How can an antibody cover a surface where acidic side chains lie beside nonpolar ones, and where burying a polar group means replacing its bonds to water? This site on a bacterial HicB-like antitoxin domain-containing protein poses that problem across a glutamate-rich loop, several strands and a helix.

Target sequence: MRYSVLLEPVNEPEFQGYYYAHIPTLDLTTHGQGIEGALAAAQELIEAWIGEKRARGETVPVEAKSLIAQVEVSDALLRP

Starting antibody Fv: VH: EVQLVESGGGLVQPGGSLRLSCAASGFTYDLDNMNWVRQAPGKGLEWVGQIGSKVQGGTTHYAESVKGRFTISRDDSKNSLYLQMNSLKTEDTAVYYCARQSVTSGPYLLYWGQGTTVTVSS VL: DIVMTQTPLSLSVTPGQPASISCKSSQSLTGLVSRRPLNWVLQKPGQSPQRLIYEVSKRASGVPDRFSGSGSGTDFTLKISRVEAEDVGVYYCMQAGLRYTFGQGTKLEIK

Structure prediction before any mutation:
Amino acid sequence: MRYSVLLEPVNEPEFQGYYYAHIPTLDLTTHGQGIEGALAAAQELIEAWIGEKRARGETVPVEAKSLIAQVEVSDALLRP
Amino acid sequence: EVQLVESGGGLVQPGGSLRLSCAASGFTYDLDNMNWVRQAPGKGLEWVGQIGSKVQGGTTHYAESVKGRFTISRDDSKNSLYLQMNSLKTEDTAVYYCARQSVTSGPYLLYWGQGTTVTVSS
Amino acid sequence: DIVMTQTPLSLSVTPGQPASISCKSSQSLTGLVSRRPLNWVLQKPGQSPQRLIYEVSKRASGVPDRFSGSGSGTDFTLKISRVEAEDVGVYYCMQAGLRYTFGQGTKLEIK
């Protein structure tokens, strides 16, 4: 089973080099040092969270097929 | 219901040490990040530091004003958070609050205790 | 590096009149993951801080609808449509990323 993870750099000086890791299907957020650290933390969080859910007899959401894409817009539209 | 109860405050001389505790209940403590926040008399709120959950390997981060002097720890088996304060200065005089940071709603869910007062004075 | 700047630092209001508090952050608080971590906290005299507004505009449980939050990017506002005596205290905006960053506070008093 795979879950998508969104990564975003942390812009706080005490956490320099850290990334947020968000799991949209589960609505979970964690962080870790570097991209690799953030993905490792996300995996560990997902496993712990699923374990707690299943221990309580609760269902766990399964991720449907997902695609991420980007579109370009003119820089001129963003000028002050 | 979420409850956070701080304890261990008191009067201490400059250069002394003090250990604060925070007892947590009403939530899944071991997955959440925990913070200390303080407020000097007549002043605003100041973040002191954070300890990550077991998922982060219990890593700690500190405000520059306390780095090297304060140590945050947690005992998940007791749902407890600790702040060890060494080399105390008069500017560390404050009410100290513990605060919860949930993983399920991101870092913006904030629950506060009533605080415990630390007075650093000769 | 995030600095939160509140204006005014003190506000004296006649009961029943509106009040408005501004909070400006040194950098944008929006991102794909770090969604709108801007909060407002109220500390009434002699009490612990309590959550008033979270996620820019959402009222915490038990907060009257005369309180409203708005803003985006770097500029945020807390409004009280009709100030009541129980609203006295110090209002803080705060950024709730991995660390917490607070504004200086705005003391609200009754005229």

All structures and binding effects described here are computed predictions, not measurements. The prefixes H: and L: mark the binder's heavy and light chains, and residues without a prefix belong to the target. Numbering runs sequentially along each chain, not by an antibody scheme. Each variant is made from and compared with the reference, the best design so far.

## Variant 1

What follows from L to M at position L:98, in CDR-L3?

Prediction: Computed binding goes up, and this variant becomes the reference. Leucine rests against V10, F15, Y20 and H31. Methionine keeps these neighbours and also reaches E12 and Y18. Its backbone still hydrogen-bonds to E12, though no longer to Y20. A longer, unbranched side chain probably fits this largely aromatic patch more closely.

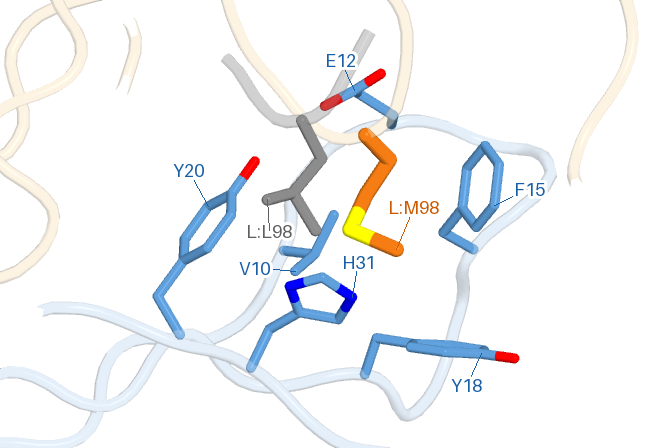
L to M at position L:98, with the old side chain gray, the new one orange, and target residues V10, E12, F15, Y18, Y20 and H31 blue. In every panel, a dashed line is a polar contact in that particular model; the description keeps to bonds found in a majority of the models.

## Variant 2

How does P to R at position L:37, in CDR-L1, fare?

Prediction: It outperforms the reference in silico and is carried forward. Proline has no lasting contact with the target, whereas arginine forms a salt bridge with E12 and a hydrogen bond to Y20. A positive charge beside the acidic loop plausibly outweighs the lost packing of L:V33 against L6 and L:R99 against F15.

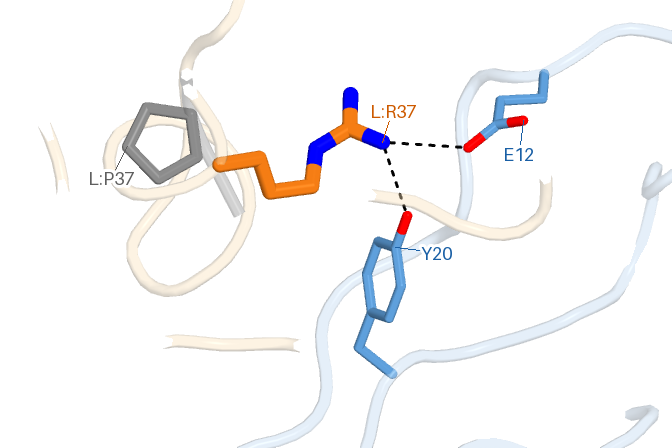
P to R at position L:37, with E12 and Y20.

## Variant 3

What does G to H at position L:31, in CDR-L1, do?

Prediction: Computed binding goes down, so glycine stays. Histidine presses against E8, which glycine only grazes, and the L:M98 backbone regains its bond to Y20. However, the backbone hydrogen bond from L:L32 to E8 and the salt bridge from L:R37 to E12 disappear. The added bulk may unsettle the loop.

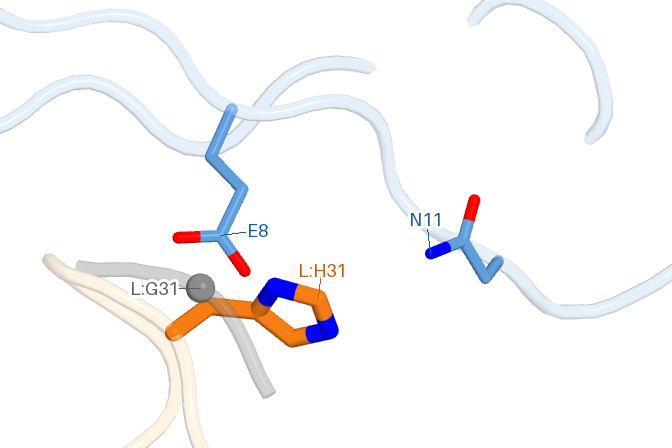
G to H at position L:31, with E8 and N11.

## Variant 4

How does T to S at position H:28, in CDR-H1, compare?

Prediction: Computed binding is about the same, and the reference stands. Threonine merely brushes E52, while serine hydrogen-bonds to E52 and R56 on the helix. Meanwhile H:F27 loses its contact with R56. The changes may cancel, or the new bonds may be worth little more than the bonds to water they replace.

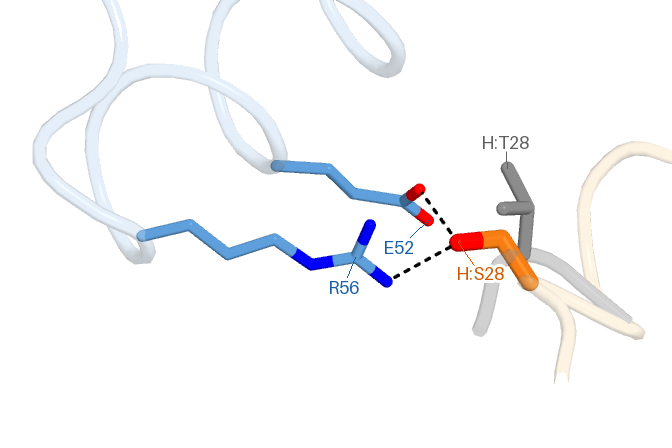
T to S at position H:28, with E52 and R56.

## Variant 5

What happens with P to G at position H:107, in CDR-H3?

Prediction: The variant roughly ties the reference in silico and is not kept. Both residues make only glancing contact with T29. Elsewhere, H:T28 gains a hydrogen bond to R56 and the backbones of H:S105 and D27 pair up, while H:F27 leaves R56. The proline ring appears dispensable.

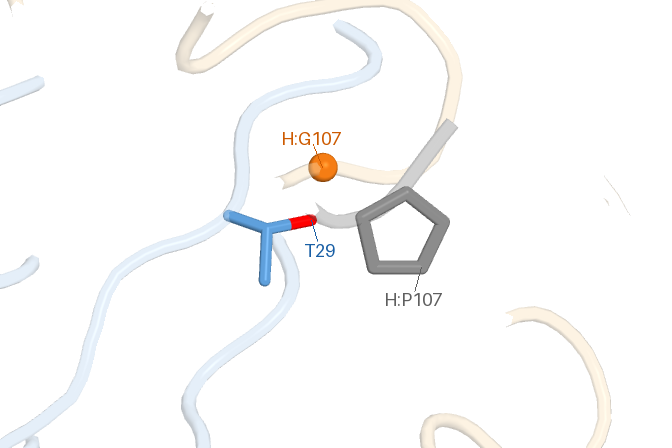
P to G at position H:107, with T29.

## Variant 6

What is the effect of Y to S at position H:108, in CDR-H3?

Prediction: Computed binding holds about level, and tyrosine stays. Tyrosine lies against Y20 and T29 and hydrogen-bonds to H31 and the T30 backbone. Serine keeps no consistent contact with the target. The contacts do not explain why giving up so much costs so little.

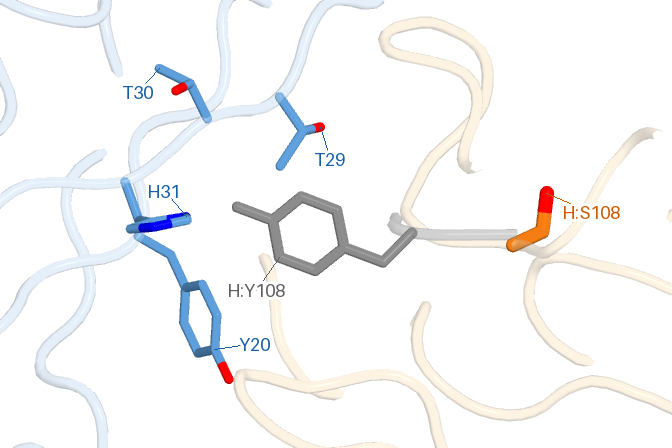
Y to S at position H:108, with Y20, T29, T30 and H31.

## Variant 7

Where does S to G at position H:105, in CDR-H3, lead?

Prediction: In silico the variant outperforms the reference, and it takes its place. Serine scarcely meets D27, but glycine hydrogen-bonds to it through the backbone. Glycine can adopt backbone angles that are costly for other residues, which may let this loop settle more comfortably against the strand.

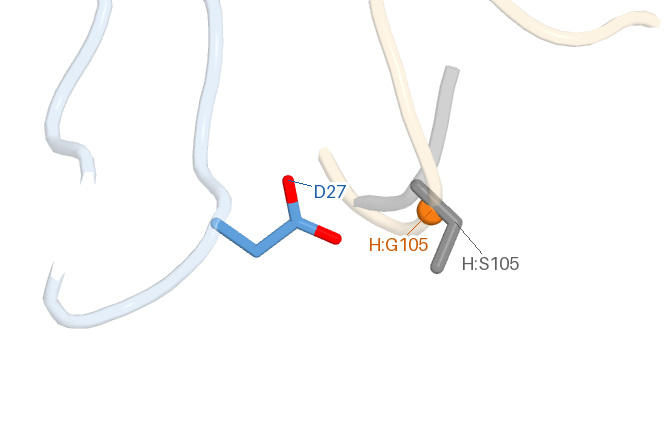
S to G at position H:105, with D27.

## Variant 8

How does L to Q at position H:31, in CDR-H1, fare?

Prediction: It underperforms in silico and is dropped. Leucine sits on L45, A48 and W49, a nonpolar face of the helix, whereas glutamine only skims A48. The pose shifts, bringing H:T104 against A48 and E52 but separating H:V55 from L45 and breaking the hydrogen bonds of H:Q56 to T30 and H:V103 to T29. A polar amide seems poorly suited to this face.

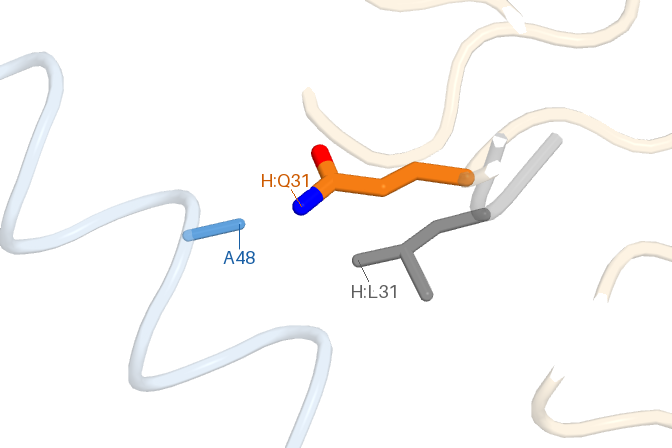
L to Q at position H:31, with A48 and the old binder laid onto the new pose.

## Variant 9

What follows from V to A at position H:55, in CDR-H2?

Prediction: There is little change in computed binding, so valine remains. Alanine still touches E44 and L45 but no longer reaches A41, and H:L31 loses contact with L45. This stretch of helix apparently accepts a smaller nonpolar partner.

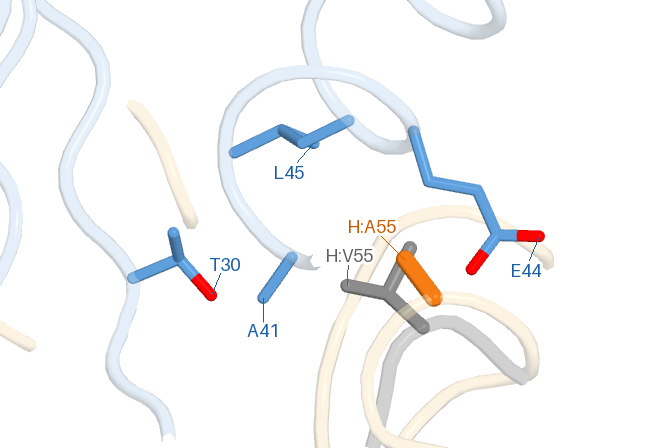
V to A at position H:55, with T30, A41, E44 and L45.

## Variant 10

What does V to W at position H:103, in CDR-H3, do?

Prediction: Computed binding goes down, and the reference stands. Valine nestles against L28 and L45 while its backbone hydrogen-bonds to that of T29. Tryptophan contacts T29, T30 and L45 but lacks that bond. Despite some new packing elsewhere, H:G105 loses its bond to D27, H:L31 leaves W49 and L:V33 stops packing against E8. The large ring probably keeps the loop from lying close along the strand.

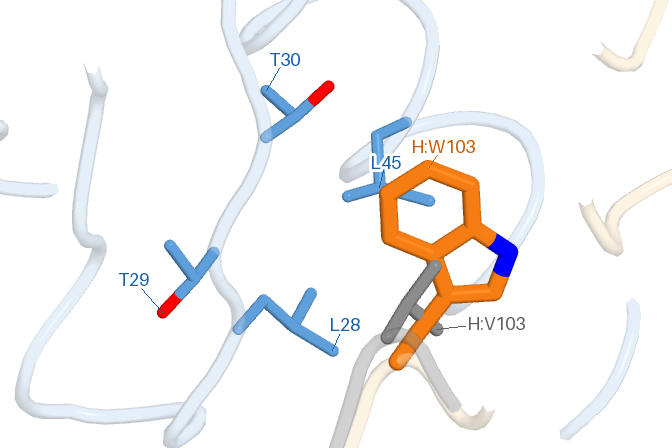
V to W at position H:103, with L28, T29, T30 and L45.

## Variant 11

How does P to N at position H:107, in CDR-H3, compare?

Prediction: The two designs are about even in silico, so proline stays. Asparagine turns a faint contact with T29 into packing and a hydrogen bond to its backbone. Among other shifts, H:G105 loses its bond to D27, H:Y108 leaves Y20, and H:E64 approaches the like-charged E14. Gains and losses may offset each other.

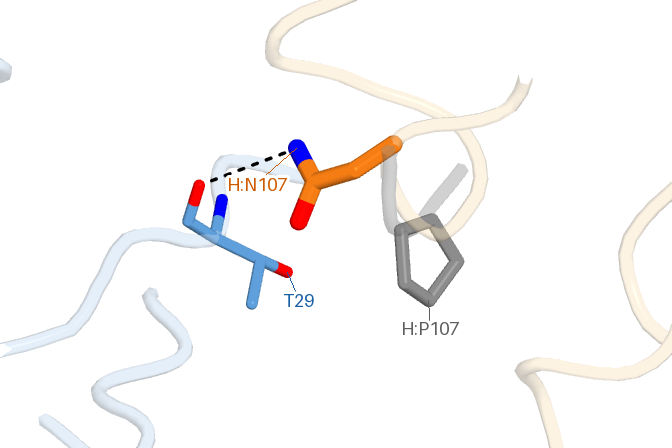
P to N at position H:107, with T29 and the old binder laid onto the new pose.

## Variant 12

What happens with Q to R at position H:56, in CDR-H2?

Prediction: This replacement underperforms in silico and is set aside. Glutamine hydrogen-bonds to T30 and to both the side chain and backbone of H31, against which it also rests. Arginine engages only T30. A salt bridge appears between L:R36 and D27, but H:L31 loses L45 and H:V55 loses A41. An amide both donates and accepts hydrogen bonds, which likely suits this spot better than a longer side chain that only donates.

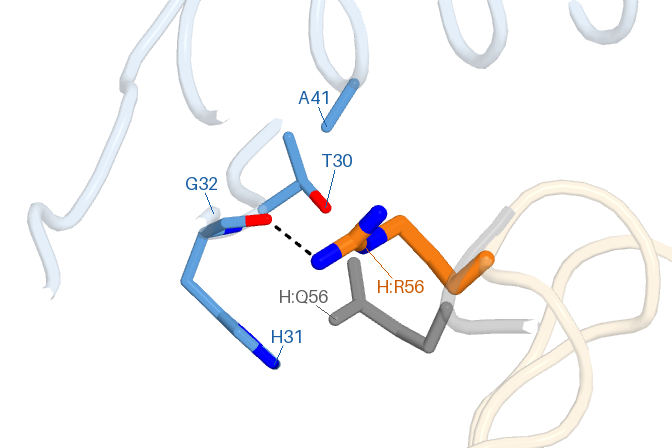
Q to R at position H:56, with T30, H31, G32 and A41.

## Variant 13

What is the effect of Y to F at position H:29, in CDR-H1?

Prediction: Computed binding hardly moves, and tyrosine is retained. Neither ring holds a stable contact with the target, so the hydroxyl probably matters little. Elsewhere, E14 gains a salt bridge with H:K67 but also an acidic neighbour in H:E64, and H:L31 leaves L45.

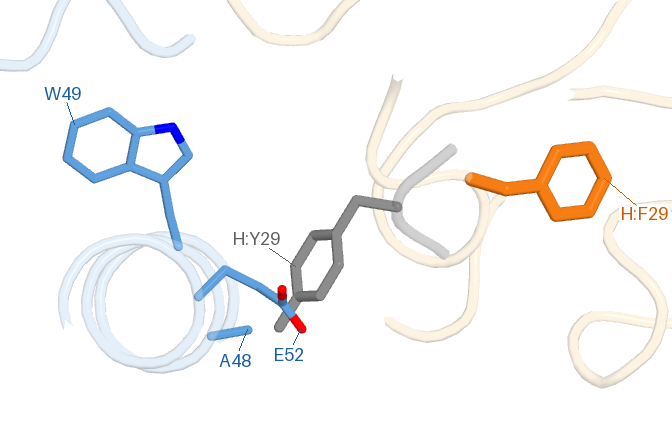
Y to F at position H:29, with A48, W49 and E52.

## Variant 14

Where does G to N at position L:31, in CDR-L1, lead?

Prediction: Computed binding goes down, leaving the reference unchanged. Asparagine makes fuller contact with E8 than glycine does, but neighbouring L:L32 comes away from L6. Histidine also gains contact with E8 at a neighbour's expense, suggesting that the loop depends on glycine's small size or backbone freedom.

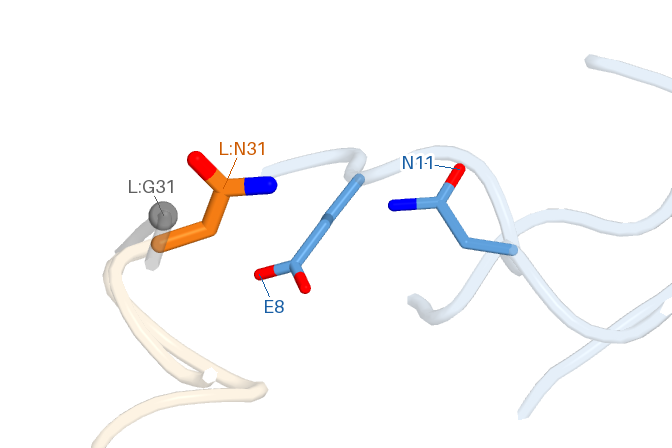
G to N at position L:31, with E8 and N11.

## Variant 15

How does Y to P at position H:108, in CDR-H3, fare?

Prediction: The variant underperforms in silico and is not kept. Tyrosine's contacts with Y20, T29, T30 and H31 vanish. So do the H:G105 bond to D27, the L:V33 packing against E8 and the L:R37 salt bridge with E12, although L:R36 pairs with D27. Serine sheds the ring without evident cost in an earlier reference, so proline's restricted backbone is the likelier cause.

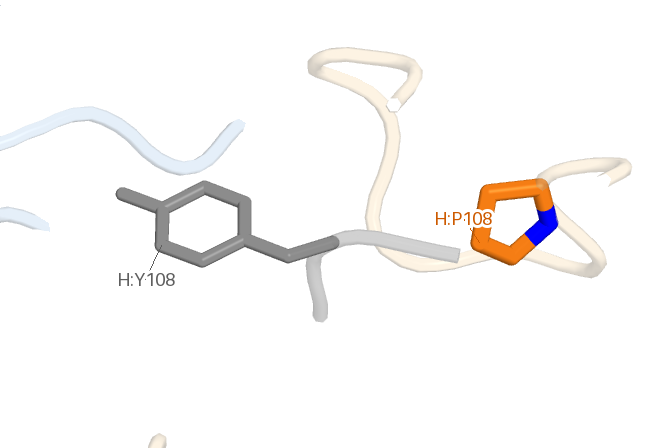
Y to P at position H:108, with the old binder laid onto the new pose.

## Variant 16

What follows from F to S at position H:27, in CDR-H1?

Prediction: With serine, computed binding goes down, so phenylalanine stays. Its ring lies against E52 and R56, whereas serine offers only a hydrogen bond to R56. CDR-H3 also loses its backbone bonds to T29 and D27, despite new contacts from H:P107 and L:R36. The ring may steady the binder by covering the nonpolar stems of those charged side chains.

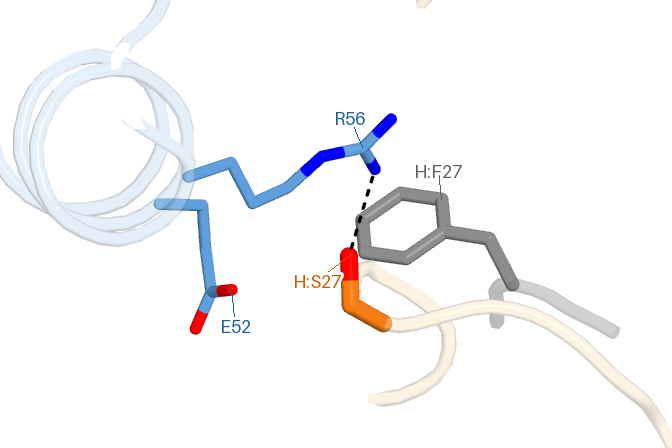
F to S at position H:27, with E52, R56 and the old binder laid onto the new pose.

## The resulting design

The overall best is variant 7, which combines L to M at position L:98, P to R at position L:37 and S to G at position H:105. It outperforms the starting design in silico by a large margin, though its predicted interface carries only moderate confidence.

Final sequence: VH: EVQLVESGGGLVQPGGSLRLSCAASGFTYDLDNMNWVRQAPGKGLEWVGQIGSKVQGGTTHYAESVKGRFTISRDDSKNSLYLQMNSLKTEDTAVYYCARQSVTGGPYLLYWGQGTTVTVSS VL: DIVMTQTPLSLSVTPGQPASISCKSSQSLTGLVSRRRLNWVLQKPGQSPQRLIYEVSKRASGVPDRFSGSGSGTDFTLKISRVEAEDVGVYYCMQAGMRYTFGQGTKLEIK

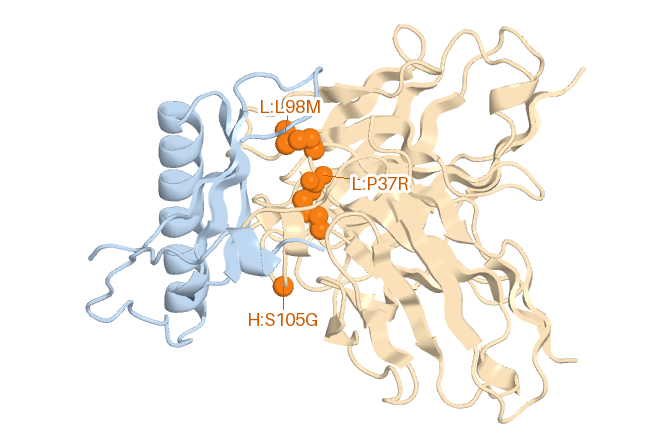
The whole final complex, with the target pale blue, the binder pale orange and side chains that differ from the start as orange spheres.

## What this target wants

At the acidic loop and the aromatic patch beside it, the predictions favor a flexible nonpolar side chain at L:98 and a positive one at L:37 that reaches E12, alongside the existing salt bridge from L:R99 to E14. Along the strands, they favor close backbone approach, with compact valine at H:103 and glycine at H:105 and L:31, plus an amide at H:56 for T30 and H31. On the helix, they favor nonpolar cover from leucine at H:31 and phenylalanine at H:27.

The modelled interface tolerates the replacements tried at H:28, H:29, H:55 and H:107, and serine at H:108, without gaining from them. The predictions argue against polar replacements at H:27 and H:31, added bulk at L:31 and H:103, arginine at H:56 and proline at H:108. A new local contact is best judged together with the packing and backbone bonds that are lost around it.